Nanobody mutations against an Aeromonas Hpt domain-containing protein

The target is an Hpt domain-containing protein from Aeromonas, possibly just one domain of it. Its site is mostly helical, with nonpolar L11, L14, V26, W52, L64 and L68, polar S18, T19, Q61 and N65, and acidic E15 and E21, the last in a loop. All structures and binding changes here came from computational prediction, not measurement.

Target sequence: SLYLKATRDDLAELERCSTEEDEVGVNAALHKLKGAARMVGATALVAVIEEWQQAPHPMLQARLNRALDEFSQQFSKRAQDDHH

Starting nanobody: QVQLVESGGGSVQAGGSLRLSCAASGKTDSIKAMGWFRQAPGKEREGVAALRTGRGRTYYADSVKGRFTVSLDNAKNTVYLQMNSLKPEDTALYYCAAFAGRIWLSPLSDGYEYWGQGTQVTVSA

The predicted pose of the binder on its target:
């Protein structure tokens, strides 16, 4: 679906910005992903993005990446189900 | 899955040098960064050096800057740690770690997904 594609594009943009060390781009992509996460009830991802936006801290990186992985896995399963 | 195998540890006198190697195998295309960590008995594990596998910077703990150099051979998926001017304080179990997460902003802190079993480095006075 279109929103699944848009979410995958936002994840890819996040990774590109991280690779390029573009902190502004990372922040923008996380903001978009927070919106998508709210729509599907990915509360762990929403919570950690909000904490990071208040005060980025190195200790949040592991939580953020874990939440992004869980979110991405949920979305991949949803996309497979939607194609049936 | 990524598997990491460290080698090159050993015993050396203060002032000496060692070169550690860490070979990565498995789904290595997912690796975005590699790092070296160490843990001395009774202390917390600490980041030592790290680099991004693509175009990226190297990062070092203050305690090792100017003495240690991290490098990568992309063709062999192998990261190296050249340790010069070794001190007794460098004695530790050294771990290789691989990062495959989506963002990497804290090179010397936790959040690496894959870890080797470690190689012992012992520096005698």
């Amino acid at each position: 679906s279109l929103y699944l594609k848009a979410t995958r594009d936002d994840l890819a943009e996040l990774e590109r910005c991280s690779t390029e060390e573009d902190e502004v781009g990372v922040n923008a992509a996380l903001h978009k992903l927070k919106g998508a996460a709210r729509m599907v009830g990915a509360t762990a991802l929403v919570a950690v993005i909000e904490e990071w936006q208040q005060a980025p801290h190195p200790m949040l990186q592991a939580r953020l990446n874990r939440a992004l992985d869980e979110f991405s896995q949920q979305f991949s399963k949803r996309a497979q189900d939607d194609h049936h | 899955q990524v598997q990491l195998v460290e080698s090159g540890g050993g015993s050396v006198q203060a002032g000496g040098s060692l070169r550690l190697s860490c070979a990565a195998s498995g789904k290595t295309d997912s690796i975005k960064a590699m790092g070296w960590f160490r843990q001395a008995p009774g202390k917390e594990r600490e980041g030592v050096a790290a680099l991004r596998t693509g175009r990226g910077r190297t990062y070092y703990a203050d305690s090792v800057k100017g003495r240690f150099t991290v490098s990568l051979d992309n063709a062999k998926n192998t990261v190296y740690l050249q340790m010069n001017s070794l001190k007794p304080e460098d004695t530790a179990l050294y771990y290789c770690a691989a990062f495959a997460g989506r963002i990497w902003l804290s090179p010397l802190s936790d959040g690496y997904e894959y870890w080797g079993q470690g190689t012992q480095v012992t520096v005698s006075a």

Numbering runs sequentially along each chain rather than following an antibody scheme. Mutations are always in the binder, where positions 52 to 59 lie in CDR2 and 100 to 109 in CDR3. Each mutant was compared with the parent sequence, meaning the best design up to then.

Following R55→N, A100→V and R102→F, the complex showed improved predicted binding. R102 had formed salt bridges with target E15 and D69. F102 gave those up but lay against target L11, L14 and L68, a plausible home for an aromatic ring. N55 added a hydrogen bond to the target's T19 backbone, while position 100 made no steady contact either way. Credit could not be divided, and all three mutations entered the parent sequence.

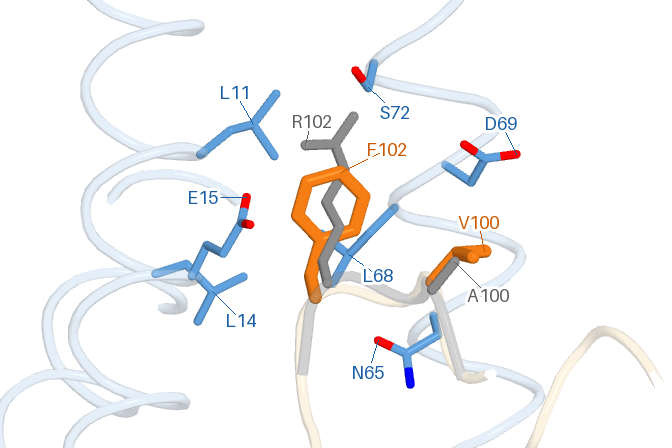
R102→F and A100→V near target L11, L14, E15, L68 and D69, with old side chains gray, new ones orange and target residues blue. Dashes in these pictures mark polar contacts in a single prediction; the description keeps to bonds found in a majority of the models.

According to the prediction, the N55→P, G101→Y, S109→Y mutant bound far worse than the parent sequence. It had no reliable pose, so its contacts were unknown. Proline restricts the backbone, and the tyrosines replaced small residues that had only grazed the target, so strain or crowding may have contributed.

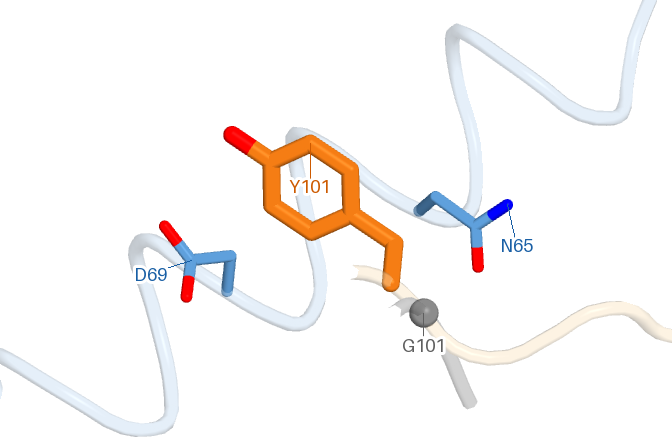
G101→Y with target N65 and D69.

Under F102→I, I103→V and W104→F, predicted affinity went up sharply. I102 kept target L14 and L68 and touched E15, while V103 held target L14, W52 and L64 much as isoleucine had. Position 104 kept its backbone hydrogen bond to target S18. Smaller hydrophobic side chains may have seated the loop better, though no mutation was isolated. This became the parent sequence.

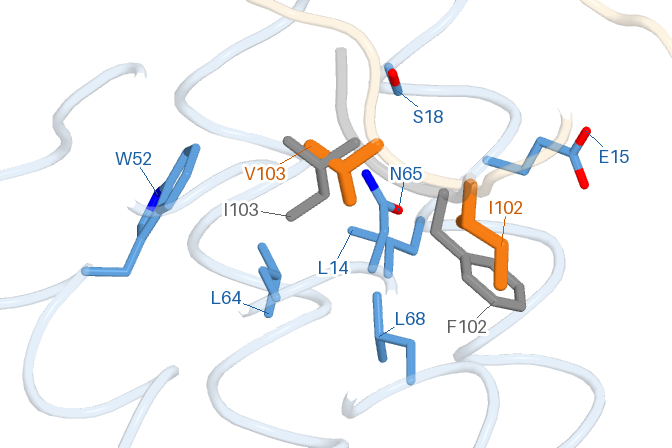
F102→I and I103→V among target L14, E15, W52, L64 and L68.

The sequence containing L105→Y was predicted to bind about as tightly as before. Leucine had touched target V26 and W52, whereas tyrosine kept W52 and reached P56 and H57. The backbone bond to target Q61 survived. This looked like an even trade, and leucine stayed.

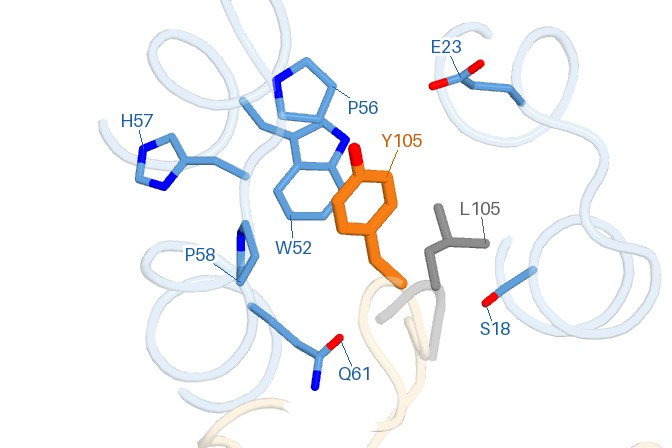
L105→Y beside target W52, P56, H57 and Q61.

For the I102→T mutant, the modelled interface bound worse. Threonine still touched target L14, E15 and L68, although the backbone bond to S18 disappeared. Both residues are beta-branched, so the likely cost was putting a smaller, polar side chain against leucines.

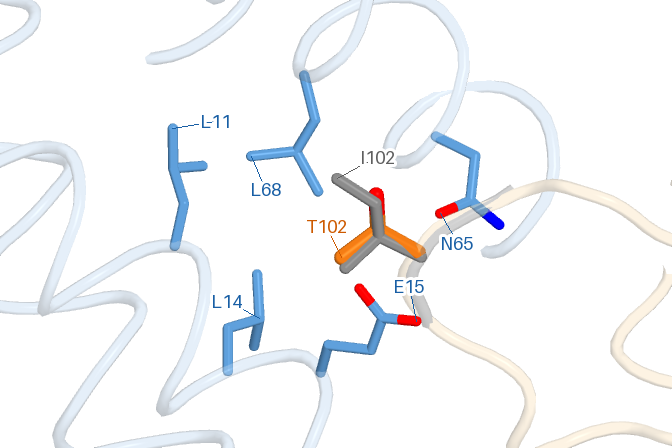
I102→T with target L14, E15 and L68.

Following R57→S, V103→P and S106→T, predicted binding was severely impaired, and no trustworthy pose emerged. In the parent sequence, R57 had paired with target E21, and V103 and S106 had made backbone bonds to target N65 and Q61. Serine has no charge and proline no backbone NH, but the cause could not be singled out.

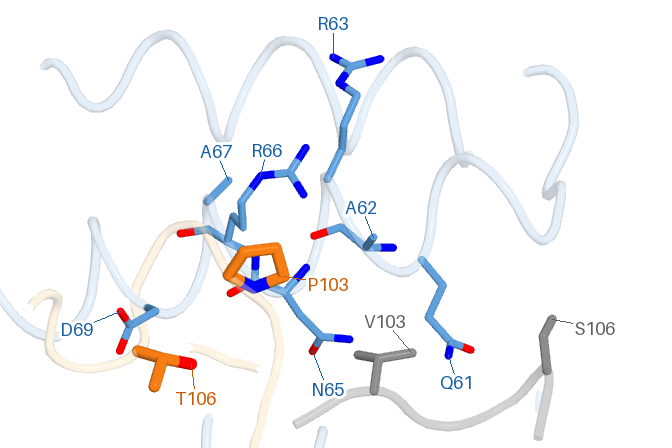
V103→P and S106→T overlaid on the parent pose, near target Q61 and N65.

The prediction had the Y59→F, G101→R, I102→Y mutant binding far worse than the parent sequence. Lacking the hydroxyl, F59 lost the hydrogen bond to target E21. R101 gained a salt bridge with target D69, but the pose shifted, with Y102 leaving target L14 and L68, and V103 leaving L14 and L64. The new charge pair apparently could not offset those losses.

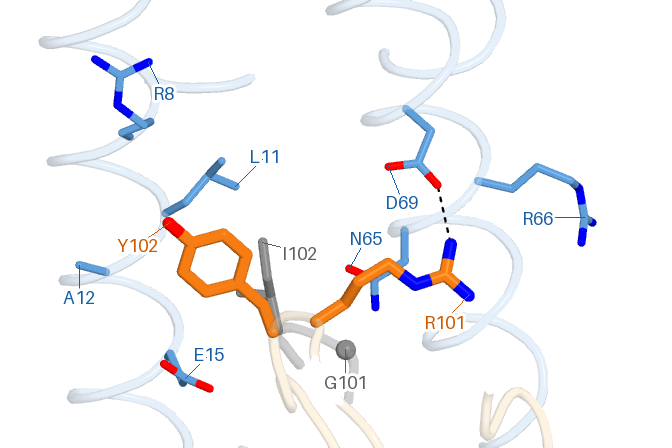
I102→Y and G101→R near target L11, E15, N65 and D69.

Under F104→L, computed affinity went up. Both residues made only a backbone hydrogen bond to target S18, so their own contacts did not explain the gain. Elsewhere, binder R52 gained a salt bridge with target E21, while binder S106 let go of target P58 and Q61. L104 joined the parent sequence.

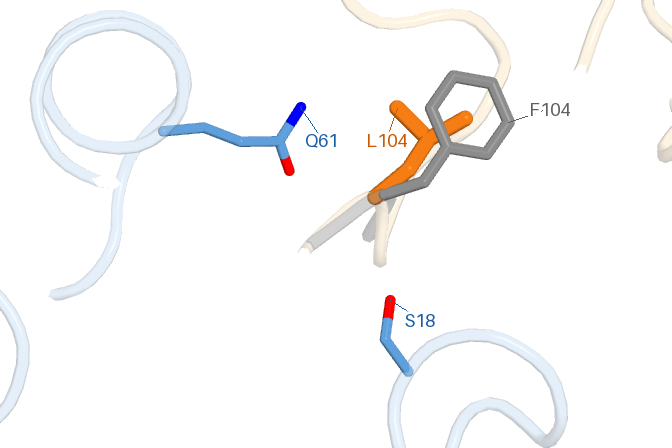
F104→L beside target S18 and Q61.

The sequence containing Y59→L bound more loosely in the prediction. Tyrosine had both rested against target E21 and hydrogen bonded to it. Leucine did neither, and binder R57 lost its salt bridge to E21 too. That carboxylate seemed to need a polar partner here.

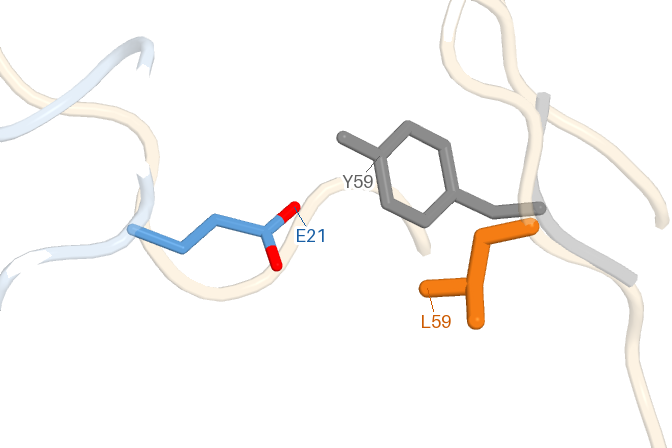
Y59→L with target E21.

For the R52→V mutant, the interface was predicted to bind far worse. Arginine had bonded to the target's S18 backbone, lain against T19 and formed a salt bridge with E21. Valine only brushed T19, and binder L105 slipped off target S18 and V26. Both length and charge probably mattered.

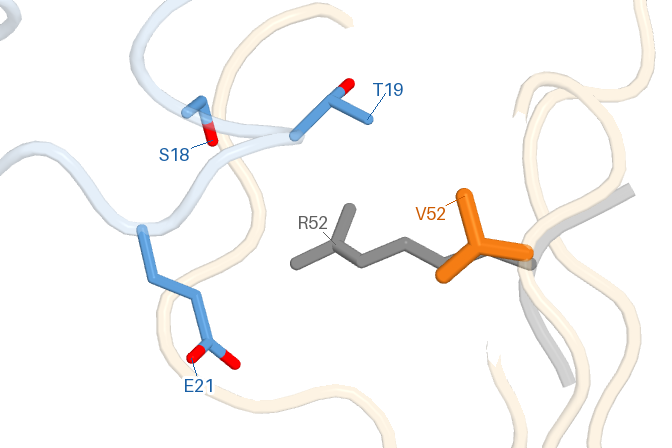
R52→V with target S18, T19 and E21.

Following R52→W, G101→M and L105→W, the complex showed greatly impaired predicted binding. The nanobody took a different pose. Its new tryptophan at 52 sat against the target's own W52, H57 and P58, M101 met target S18, and W105 hardly reached the target. Losing the arginine could have been enough, though the added bulk may also have hurt.

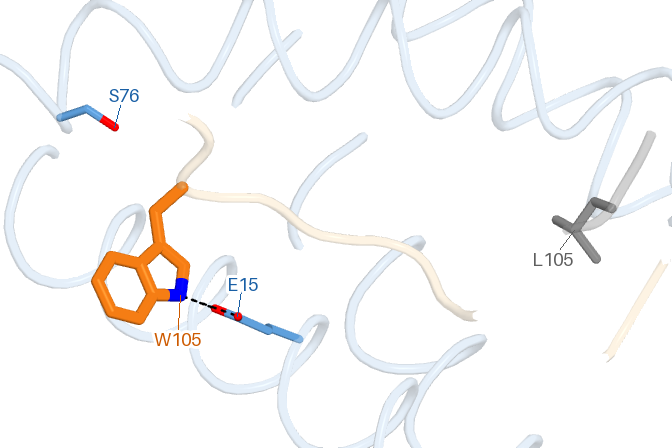
L105→W near target E15 and S76, with the parent binder overlaid on the mutant's pose.

According to the prediction, the L104→R mutant bound far worse than the parent sequence. The backbone bond to target S18 remained, and neighboring L105 lost target V26. So small a change hardly explained the drop, though a long, charged side chain might have disturbed the loop.

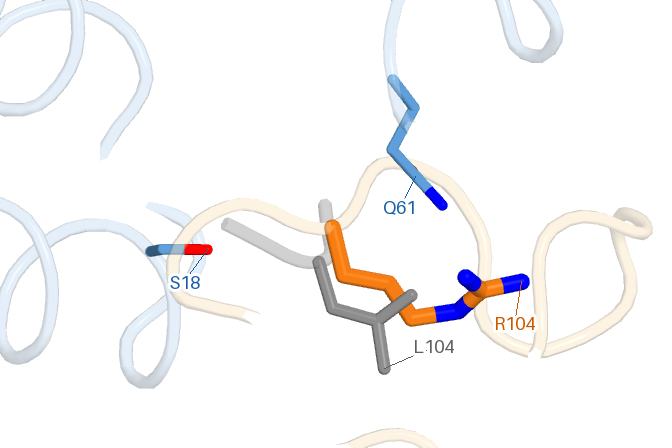
L104→R beside target S18 and Q61.

Under N55→R, V103→H and S109→W, expected affinity went down steeply. V103 had nestled against target L14, W52 and L64 with a backbone bond to N65, whereas H103 touched only S18. W109 lost serine's contact with target P58, and position 55 stayed marginal. A polar ring being unsuited to the hydrophobic patch was a plausible cause, but it was not tested alone.

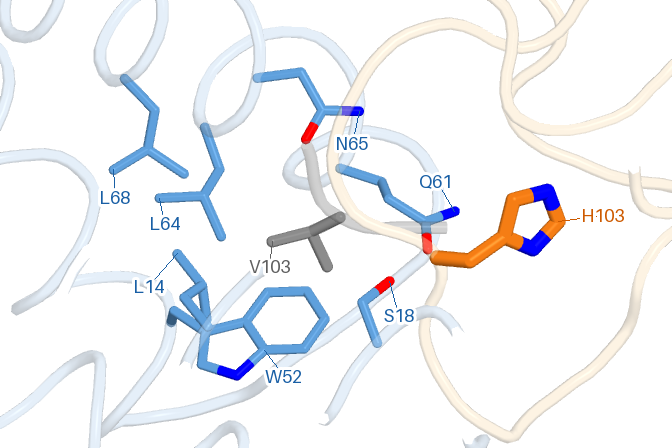
V103→H with target L14, S18, W52, L64 and N65.

The sequence containing Y59→H bound with roughly unchanged predicted tightness. Histidine lost tyrosine's packing on target E21 but kept the hydrogen bond, and nearby CDR2 residues picked up contacts. Set beside the leucine result, this suggested that the hydrogen bond was what counted. Y59 was retained.

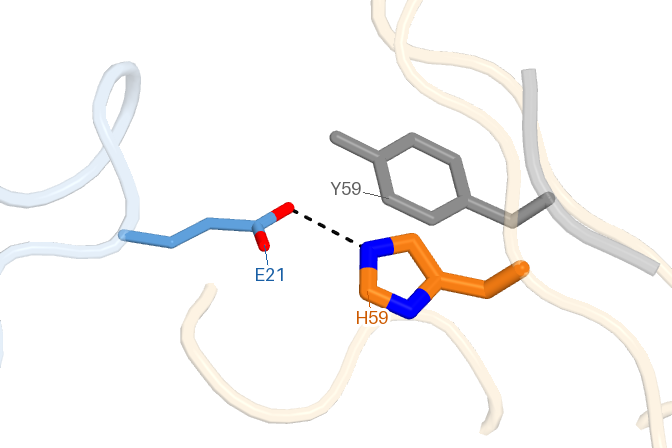
Y59→H with target E21.

For the I102→R, L104→F, L105→R mutant, the computed interface bound far worse, with no dependable pose. I102 had covered target L14 and L68, and L105 had covered V26 and W52. Placing charges against both nonpolar surfaces was probably costly, and the mutant also undid the favorable leucine at 104.

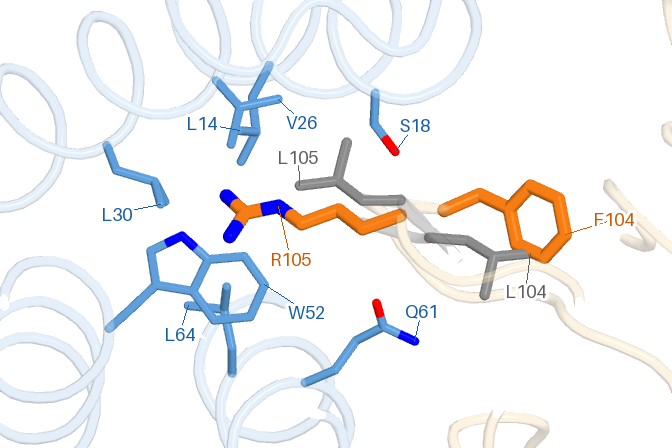
L105→R and L104→F overlaid on the parent pose, near target S18, V26, W52 and Q61.

Following N55→V, Y59→T and L105→F, predicted binding was heavily impaired. V55 settled against target T19, but T59 lost E21, presumably being too short. F105 kept target W52 while trading S18, E23 and V26 for the stretch from P56 to P58. Binder I102 also lost target L68, and V103 lost L14 and W52. No single mutation could be blamed.

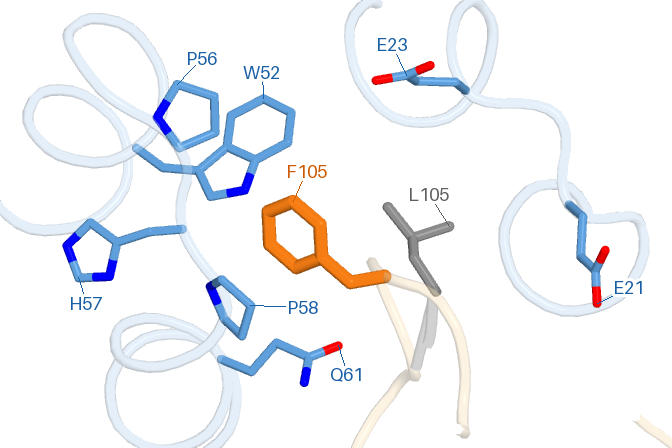
L105→F with target E23, W52, P56, H57 and P58.

The best design overall was the parent sequence established by F104→L. It carried R55→N, A100→V, R102→I, I103→V and W104→L, had a confidently modelled interface, and was predicted to bind far better than the start.

Final nanobody: QVQLVESGGGSVQAGGSLRLSCAASGKTDSIKAMGWFRQAPGKEREGVAALRTGNGRTYYADSVKGRFTVSLDNAKNTVYLQMNSLKPEDTALYYCAAFVGIVLLSPLSDGYEYWGQGTQVTVSA

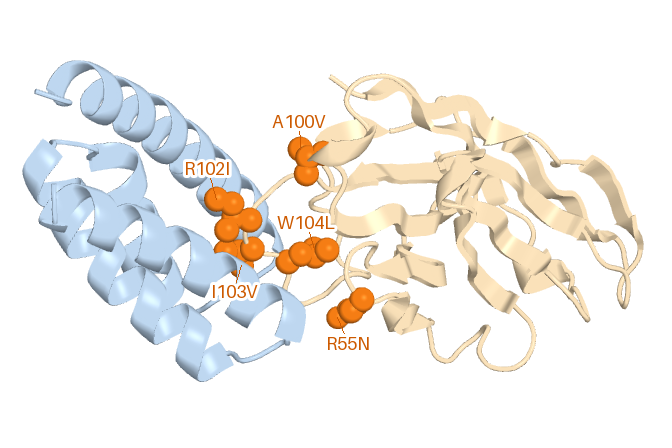
The whole final complex, with the target pale blue, the binder pale orange and side chains differing from the start as orange spheres.

For this target, the predictions favor compact hydrophobic side chains in CDR3: isoleucine at 102 against target L14 and L68, valine at 103 against L14, W52 and L64, and leucine at 105 against V26 and W52, with tyrosine tolerated there. The same loop's backbone bonds to target N65, S18 and Q61. Leucine is preferred at 104, for reasons the contacts leave unclear.

In CDR2, they favor polar partners for target E21: arginine at 52, and tyrosine or histidine at 59, with R57 adding a salt bridge. They argue against shortening R52, losing the hydrogen bond from 59, or introducing threonine at 102 or arginine at 104. Prolines and bulky replacements for G101 or S109 also look risky, although those appeared only alongside other mutations.